User: The target is the putative ribosomal N-acetyltransferase YdaF from Acidimicrobiaceae.

Target sequence: MLRPLRDTDFDRWNEVRVRCGDWLTQWEPLPPEGWGDPNGKRLYQSRCVAREQESRLGSAYAFGVFLEDNFIGEANLSGIQRGPVQTANIGYWIDKERAGKGYIPEAVAVIFKFAFEDLGLHRIAISIVPRNEPSHGVITKLGIRHEGIAVRYIEINGAWEDHDIFAITVEEWIERRRFFMDNFILRTPHR

Starting binder: MSSFRRRLAAIELSKEDFEKAGKLLEELEEKAEKLKDKDLVVVKHELEDDDGPMIQFLAIFKDGGIITSYLFNFYYDKKSGKYYLLIEENN

A model of the two together, with the target as the first chain:
């Protein structure tokens, strides 16, 4: 299940972030010097408030991923561009102990449906550091088209990293809608 | 593991600069409310904070269909006695 994170989800969110440690943060940009605790309650609450407003204004949509009321990760739709572009990006992460069980592919498929059918976007992109095998596993399960390599695209854990670029258009969504619905959205074999 | 908001800056400010920057963002909020096309939207929130006051401004810019948001967190850290501005970007 996907829903926005609330203030009351902090303890379970924090537990996962701290326990997973560098298994997660190795794939994330470094915080600036002086940032403080990126897993702290103050900034968590601030992000919850900001994410609610971004959703109301259509600029980004962030979701907690839940398995029977247990928090297991996040998936988000961000970088939304309108006008002649009509694109956005999907990002995701999951609890190390829940990885590789098909939960993120299900979450991403739901976000595709939302983005194409409710938001009217034309294209969705996912960028992944080439050696990030768990994140590529999601792409493989969903069968998303590889477009190329963005050279030194994003600073990750202190270094400018290449990213594999994957994308799906609304035409591909329409053609493959039955596949996504049957295999990821209407199916709940993991419960 | 490709989920993140860009954390752009953490700035220690004097009390005077902290108050001045907050006032400038309030003025920007008031000006943004008067825009017809809503090319700039600014929303202020005051948050309860066990360690001191926190004031958030969320600024969303729309330019030719491009949407970028900036999150400005102004807070006073009781432990250090220092004022901070943290800036995040989501585009």
């Amino acid at each position: 299940m996907l829903r926005p994170l609330r203030d009351t989800d902090f303890d379970r969110w924090n537990e996962v972030r701290v326990r997973c440690g560098d298994w997660l943060t190795q794939w994330e940009p470094l915080p600036p010097e002086g940032w403080g605790d990126p897993n702290g309650k103050r900034l968590y609450q601030s992000r919850c408030v900001a994410r609610e407003q971004e959703s109301r204004l259509g600029s980004a949509y962030a979701f907690g991923v839940f398995l029977e009321d247990n928090f297991i990760g996040e998936a988000n739709l961000s970088g939304i561009q309108r006008g002649p572009v009509q694109t956005a990006n999907i990002g995701y992460w999951i609890d190390k102990e829940r990885a590789g069980k098909g939960y993120i592919p299900e979450a991403v498929a739901v976000i595709f449906k939302f983005a194409f059918e409710d938001l009217g976007l034309h294209r969705i992109a996912i960028s992944i550091v080439p050696r990030n095998e768990p994140s590529h596993g999601v792409i493989t399960k969903l069968g998303i088209r590889h477009e190329g390599i963005a050279v030194r695209y994003i600073e990750i854990n202190g270094a400018w990293e290449d990213h594999d670029i994957f994308a799906i258009t609304v035409e591909e969504w329409i053609e493959r809608r039955r596949f996504f619905m049957d295999n990821f959205i209407l199916r709940t074999p993991h419960r | 593991m490709s989920s993140f908001r860009r954390r752009l800056a953490a700035i220690e400010l004097s009390k005077e600069d902290f108050e001045k920057a907050g006032k400038l963002l309030e003025e920007l909020e008031e000006k943004a409310e008067k825009l017809k096309d809503k090319d700039l939207v600014v929303v202020k929130h005051e948050l309860e904070d066990d360690d001191g006051p926190m004031i958030q401004f969320l600024a969303i810019f729309k330019d030719g269909g491009i949407i970028t948001s900036y999150l400005f967190n102004f807070y006073y850290d009781k432990k250090s006695g220092k004022y901070y501005l943290l800036i995040e970007e989501n585009n």

Expert: All structures and binding effects discussed here are inferred by computation rather than observed.

User: How do the binder substitutions S69I, L71I and E88D affect the favourability of binding?

Expert: It is predicted to go down, so the starting binder remains the parent sequence. I69 still touches target E54 but cannot hydrogen-bond to it as serine does, and the shorter D88 hardly reaches target W35. Either loss could matter, while I71 stays against target A50.

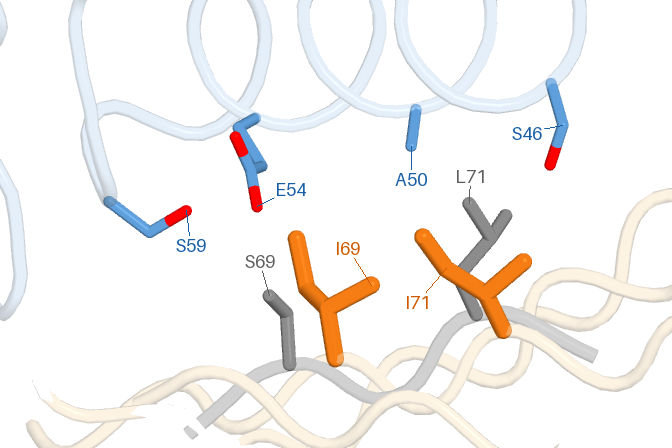
L71I and S69I near target S46, A50 and E54, with old side chains gray, new ones orange and target residues blue. In every panel, a dashed line is a polar contact in that particular model; the text follows the consensus of the predictions, so the two can differ.

User: Would L47S, I60M and G64F compromise the binder's hold?

Expert: Yes, the predicted hold weakens, and the parent sequence stays. Position 47, on a strand, loses its contacts with target S46 and V49. M60 keeps target L57 but loses S59, and F64 only grazes the target.

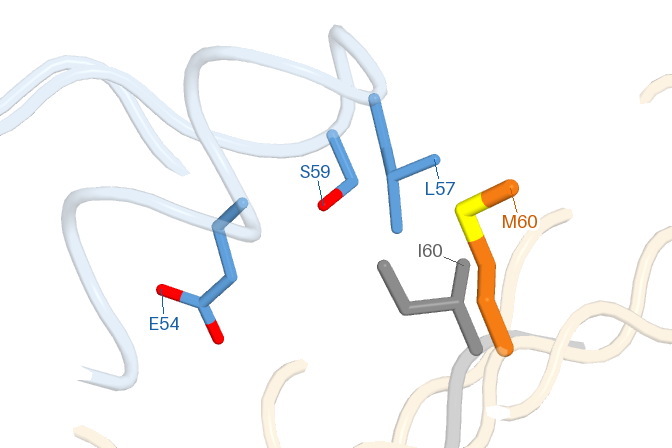
I60M beside target E54, L57 and S59.

User: After S3G, does binding go down?

Expert: No, it is predicted to go up, making this mutant the parent sequence. S3, in the N-terminal loop, has no stable contact, whereas the G3 backbone hydrogen-bonds to target N76 and S78. Binder F4 also settles against target G91 and Y92. Glycine's flexibility plausibly lets the loop fit these strand residues.

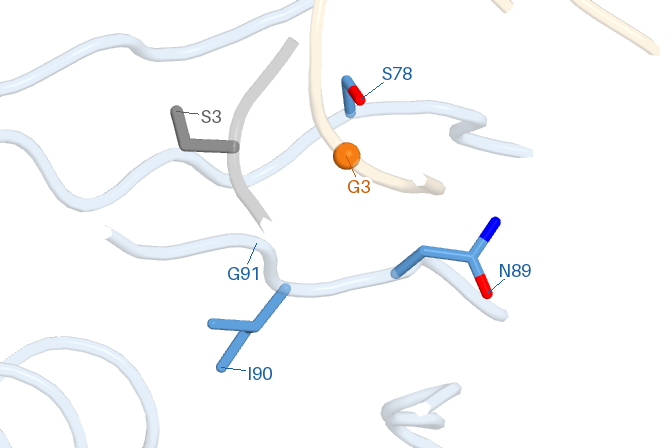
S3G near target S78, N89, I90 and G91, with the old binder overlaid on the new pose.

User: Would you keep or drop a mutant with D51F, Q56T and E88R?

Expert: Drop it; predicted binding suffers badly. Loop position 51 loses its backbone hydrogen bond to target R42. T56 still bonds to target S46, but loses that residue's backbone and V49. R88 leaves target W35 and R47 for a salt bridge with E54. The pose shifts, and binder G3 loses its bonds.

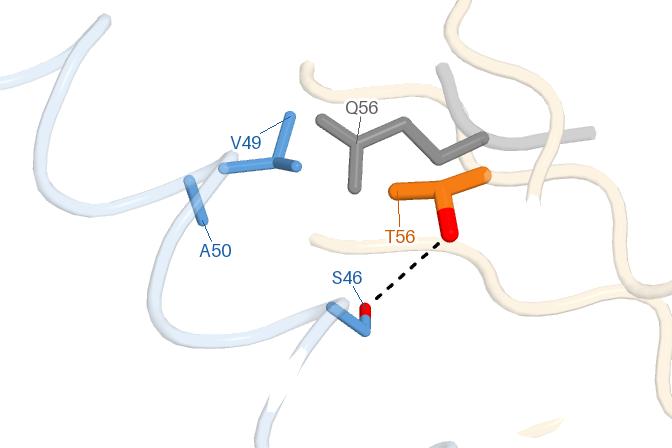
Q56T beside target S46, V49 and A50.

User: What do V43F, Y75W and E88V do to the favourability of binding?

Expert: It falls in the prediction, leaving the parent sequence unchanged. F43 gains contact with target Q53 and L57, and W75 adds target G36 to R42. However, V88 loses target R47, whose charge suits glutamate, and binder G3 again loses its hydrogen bonds.

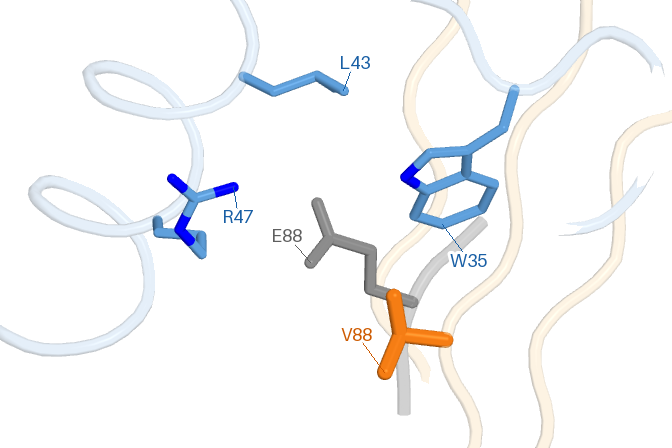
E88V beside target W35, L43 and R47.

User: Is R5F likely to compromise the hold?

Expert: Yes, a weaker hold is expected, so it is not carried forward. Binder R5 lies along target R47 and forms a salt bridge with E54, while F5 finds no lasting contact. That pairing apparently outweighs any repulsion from nearby target R51.

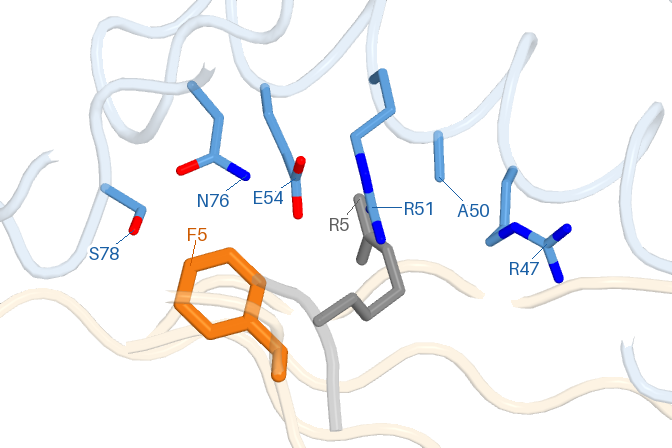
R5F near target R47, R51 and E54.

User: With V43F, G52Y and M54L, does binding drop?

Expert: No, predicted binding rises, and this becomes the parent sequence. V43 only skims target Q53, but F43 covers Q53 and L57. Y52 rests against target R42, which G52 scarcely reaches, and bonds to it through the backbone. L54 keeps R42. Aromatic rings suit leucine and arginine surfaces, though no substitution can take sole credit.

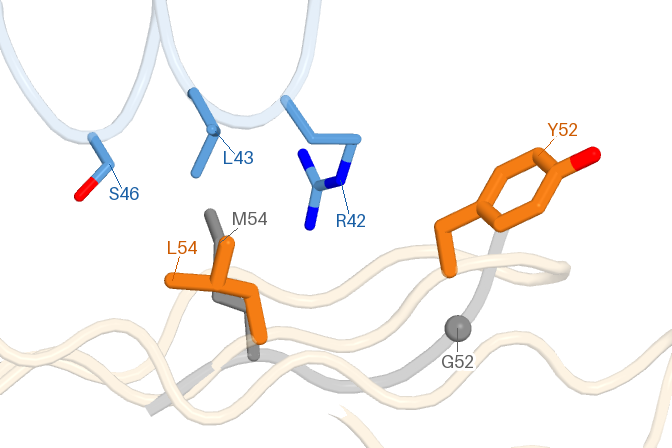
M54L and G52Y beside target R42, L43 and S46.

User: Keep or drop L54V, I67V and Y75T?

Expert: Drop them; computed binding is much weaker. V54 and V67 retain target R42 and S59 respectively, but T75 gives up tyrosine's contact with R42, and binder L47 loses its backbone bond there. The smaller side chains may leave that arginine poorly supported.

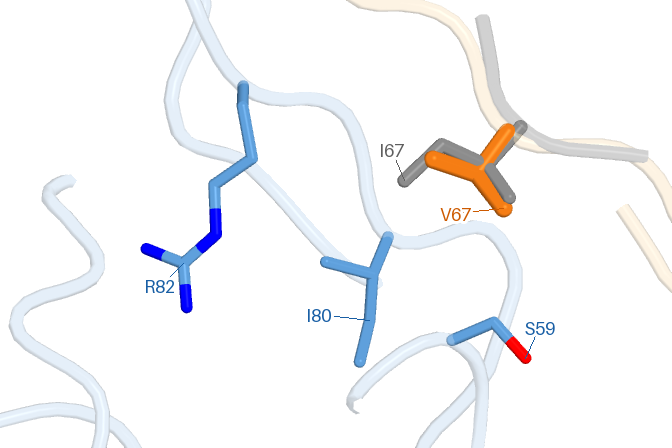
I67V near target S59, I80 and R82.

User: How does the favourability of binding respond to S2N, F4G and H45N?

Expert: It is predicted to decline, so the parent sequence stands. Binder F4 contacts target N76, G91, Y92 and W93, and glycine forfeits all that, the likeliest cost. Position 2 also loses target N89, while N45 gains a hydrogen bond to target Q53.

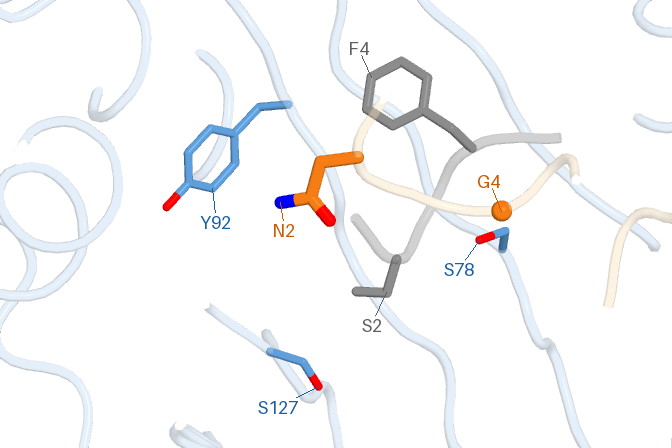
S2N and F4G near target S78, Y92 and S127, with the old binder overlaid on the new pose.

User: Would R7L, L71T and N73I loosen the hold?

Expert: Yes, severely in the prediction, so they are discarded. L7 still lies against target P31, P32 and W35, but lacks arginine's hydrogen bond to the P29 backbone. I73 cannot bond to target S46, and T71 pulls away from target R47 and A50.

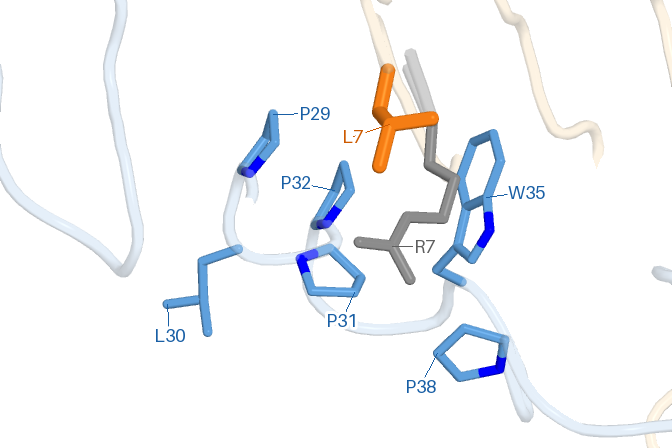
R7L beside target P29, P31, P32 and W35.

User: Does binding go down after M1G?

Expert: Yes, it is predicted to, and the parent sequence stays. Both M1 and G1 only brush the target, and binder E88 loses contact with target R47. The contacts offer no clear explanation.

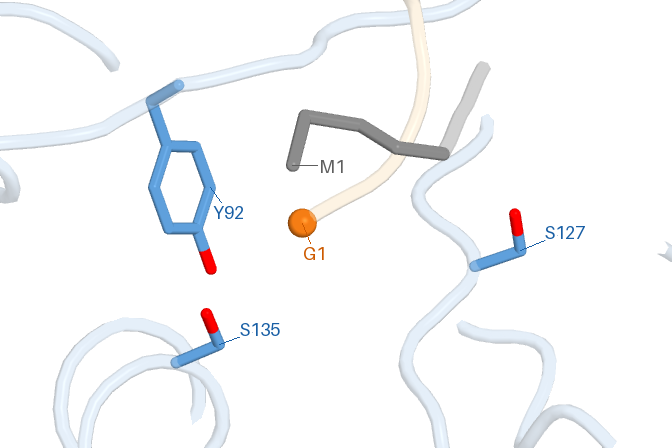
M1G near target Y92, S127 and S135, with the old binder overlaid on the new pose.

User: Would you keep or drop M1G together with S2N and I66P?

Expert: Keep it as the new parent sequence; predicted binding improves. The G1 backbone now hydrogen-bonds to target N89 and Y153, and position 2 moves from N89 to target I154. P66 retains target Q81, while binder I67 gains target I80. Since M1G alone does worse, the benefit seems to depend on its companions.

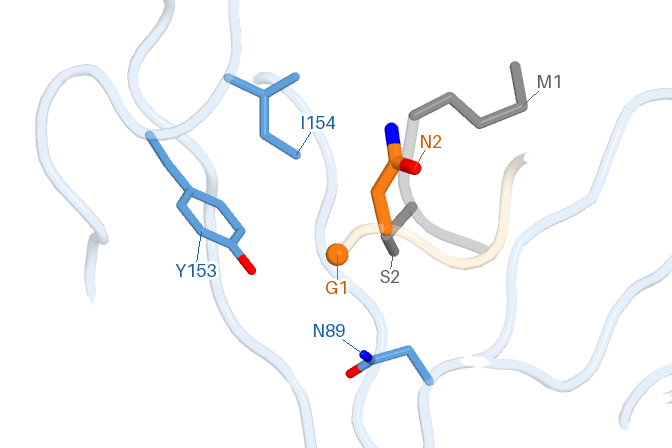
M1G and S2N near target N89, Y153 and I154, with the old binder overlaid on the new pose.

User: How does L47Q affect the favourability of binding?

Expert: It is essentially unaffected in the prediction, so L47 stays. Both residues touch target Q45 and bond to target R42 through the backbone. Glutamine adds another hydrogen bond to R42, perhaps worth little against competition from water.

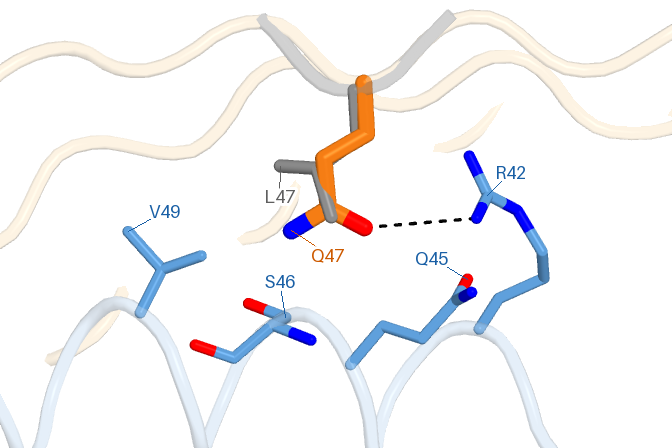
L47Q beside target R42, Q45 and S46.

User: Would A10L, L58Y and S69W compromise the hold?

Expert: Yes, the predicted hold is far weaker, and the parent sequence stands. With no reliable pose, the new contacts are unknown. Binder A10 normally sits against target G34 and W35, L58 against A50 and Q53, and S69 bonds to E54. Larger side chains may not fit there.

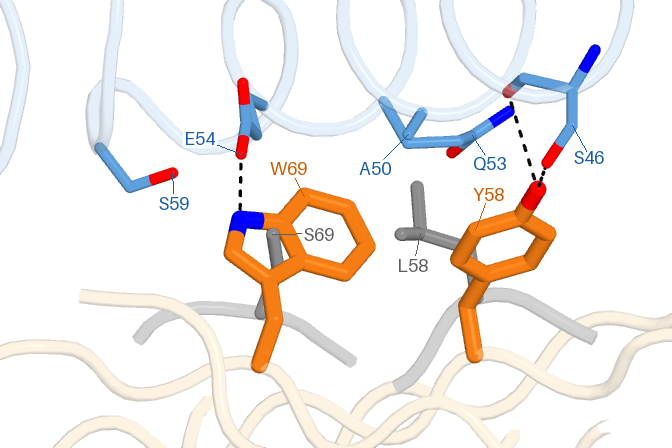
L58Y and S69W near target A50, Q53 and E54 in an uncertain pose.

User: After G1S, R5F and P66A, does binding fall?

Expert: Yes, predicted binding falls sharply, so these are set aside. Position 1 trades its bonds with target N89 and Y153 for one with S135, and A66 hardly reaches target Q81. F5 again loses the salt bridge to target E54, consistent with its cost alone.

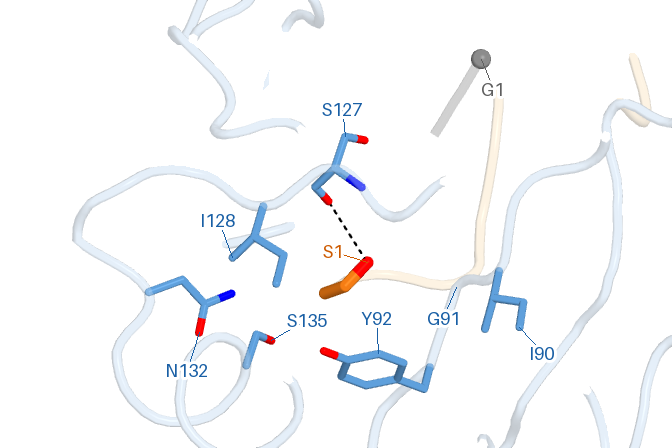
G1S near target Y92, S127 and S135, with the old binder overlaid on the new pose.

User: Keep or drop L8I, E48Y and N90D?

Expert: Drop them; expected binding suffers greatly. I8 sits closer to target P31, P32 and W35, but position 48 loses its backbone bond to target R42. D90 loses asparagine's hydrogen bond to target E54, plausibly because two acids repel. Binder G1 also leaves target N89 and Y153.

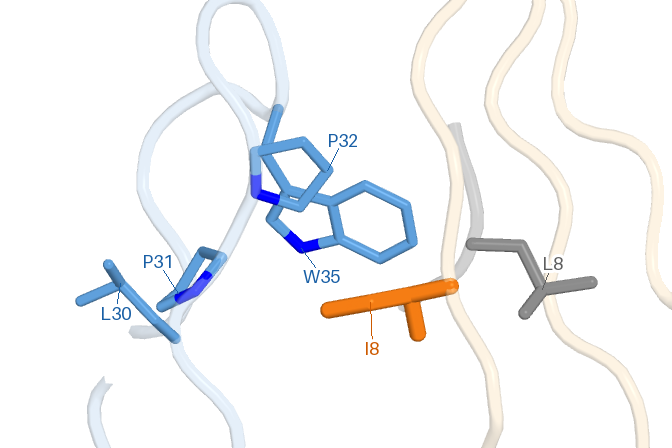
L8I beside target P31, P32 and W35.

User: Which design is best overall, and what does this target want?

Expert: The best carries M1G, S2N, S3G, V43F, G52Y, M54L and I66P. It is predicted to bind far better than the start, with a confidently modelled interface.

Final binder: GNGFRRRLAAIELSKEDFEKAGKLLEELEEKAEKLKDKDLVVFKHELEDDDYPLIQFLAIFKDGGPITSYLFNFYYDKKSGKYYLLIEENN

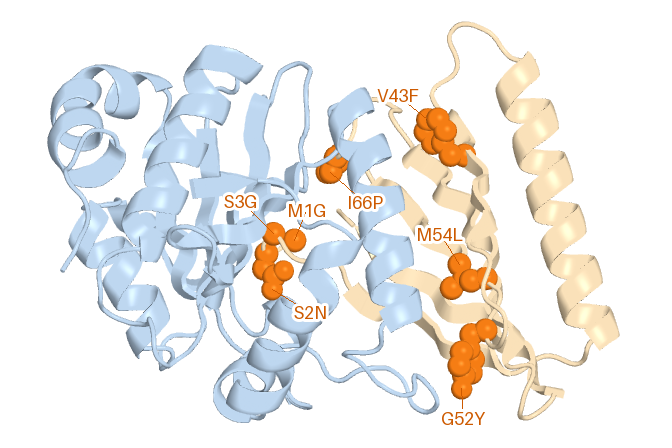
The final complex, with the target pale blue, the binder pale orange and side chains differing from the start as orange spheres.

The predictions favor a binder sheet that covers the target helix from R42 to L57. Binder F43, L58, I60 and L71 supply hydrophobic surface, while Y52, L54 and Y75 surround target R42. Polar partners accompany them: binder Q56 and N73 for target S46, R5, S69 and N90 for target E54, and E88 for target R47. Binder R7 and the small A10 meet the target loop around W35. At the N-terminus, the predictions favor flexible G3 beside aromatic F4, and G1 only in combination with N2 and P66.

They disfavor replacing R5 with phenylalanine. With less certainty, because the substitutions come in groups, they also argue against removing those polar partners, shrinking binder positions 4, 71 or 75, and enlarging 10, 58 and 69 together.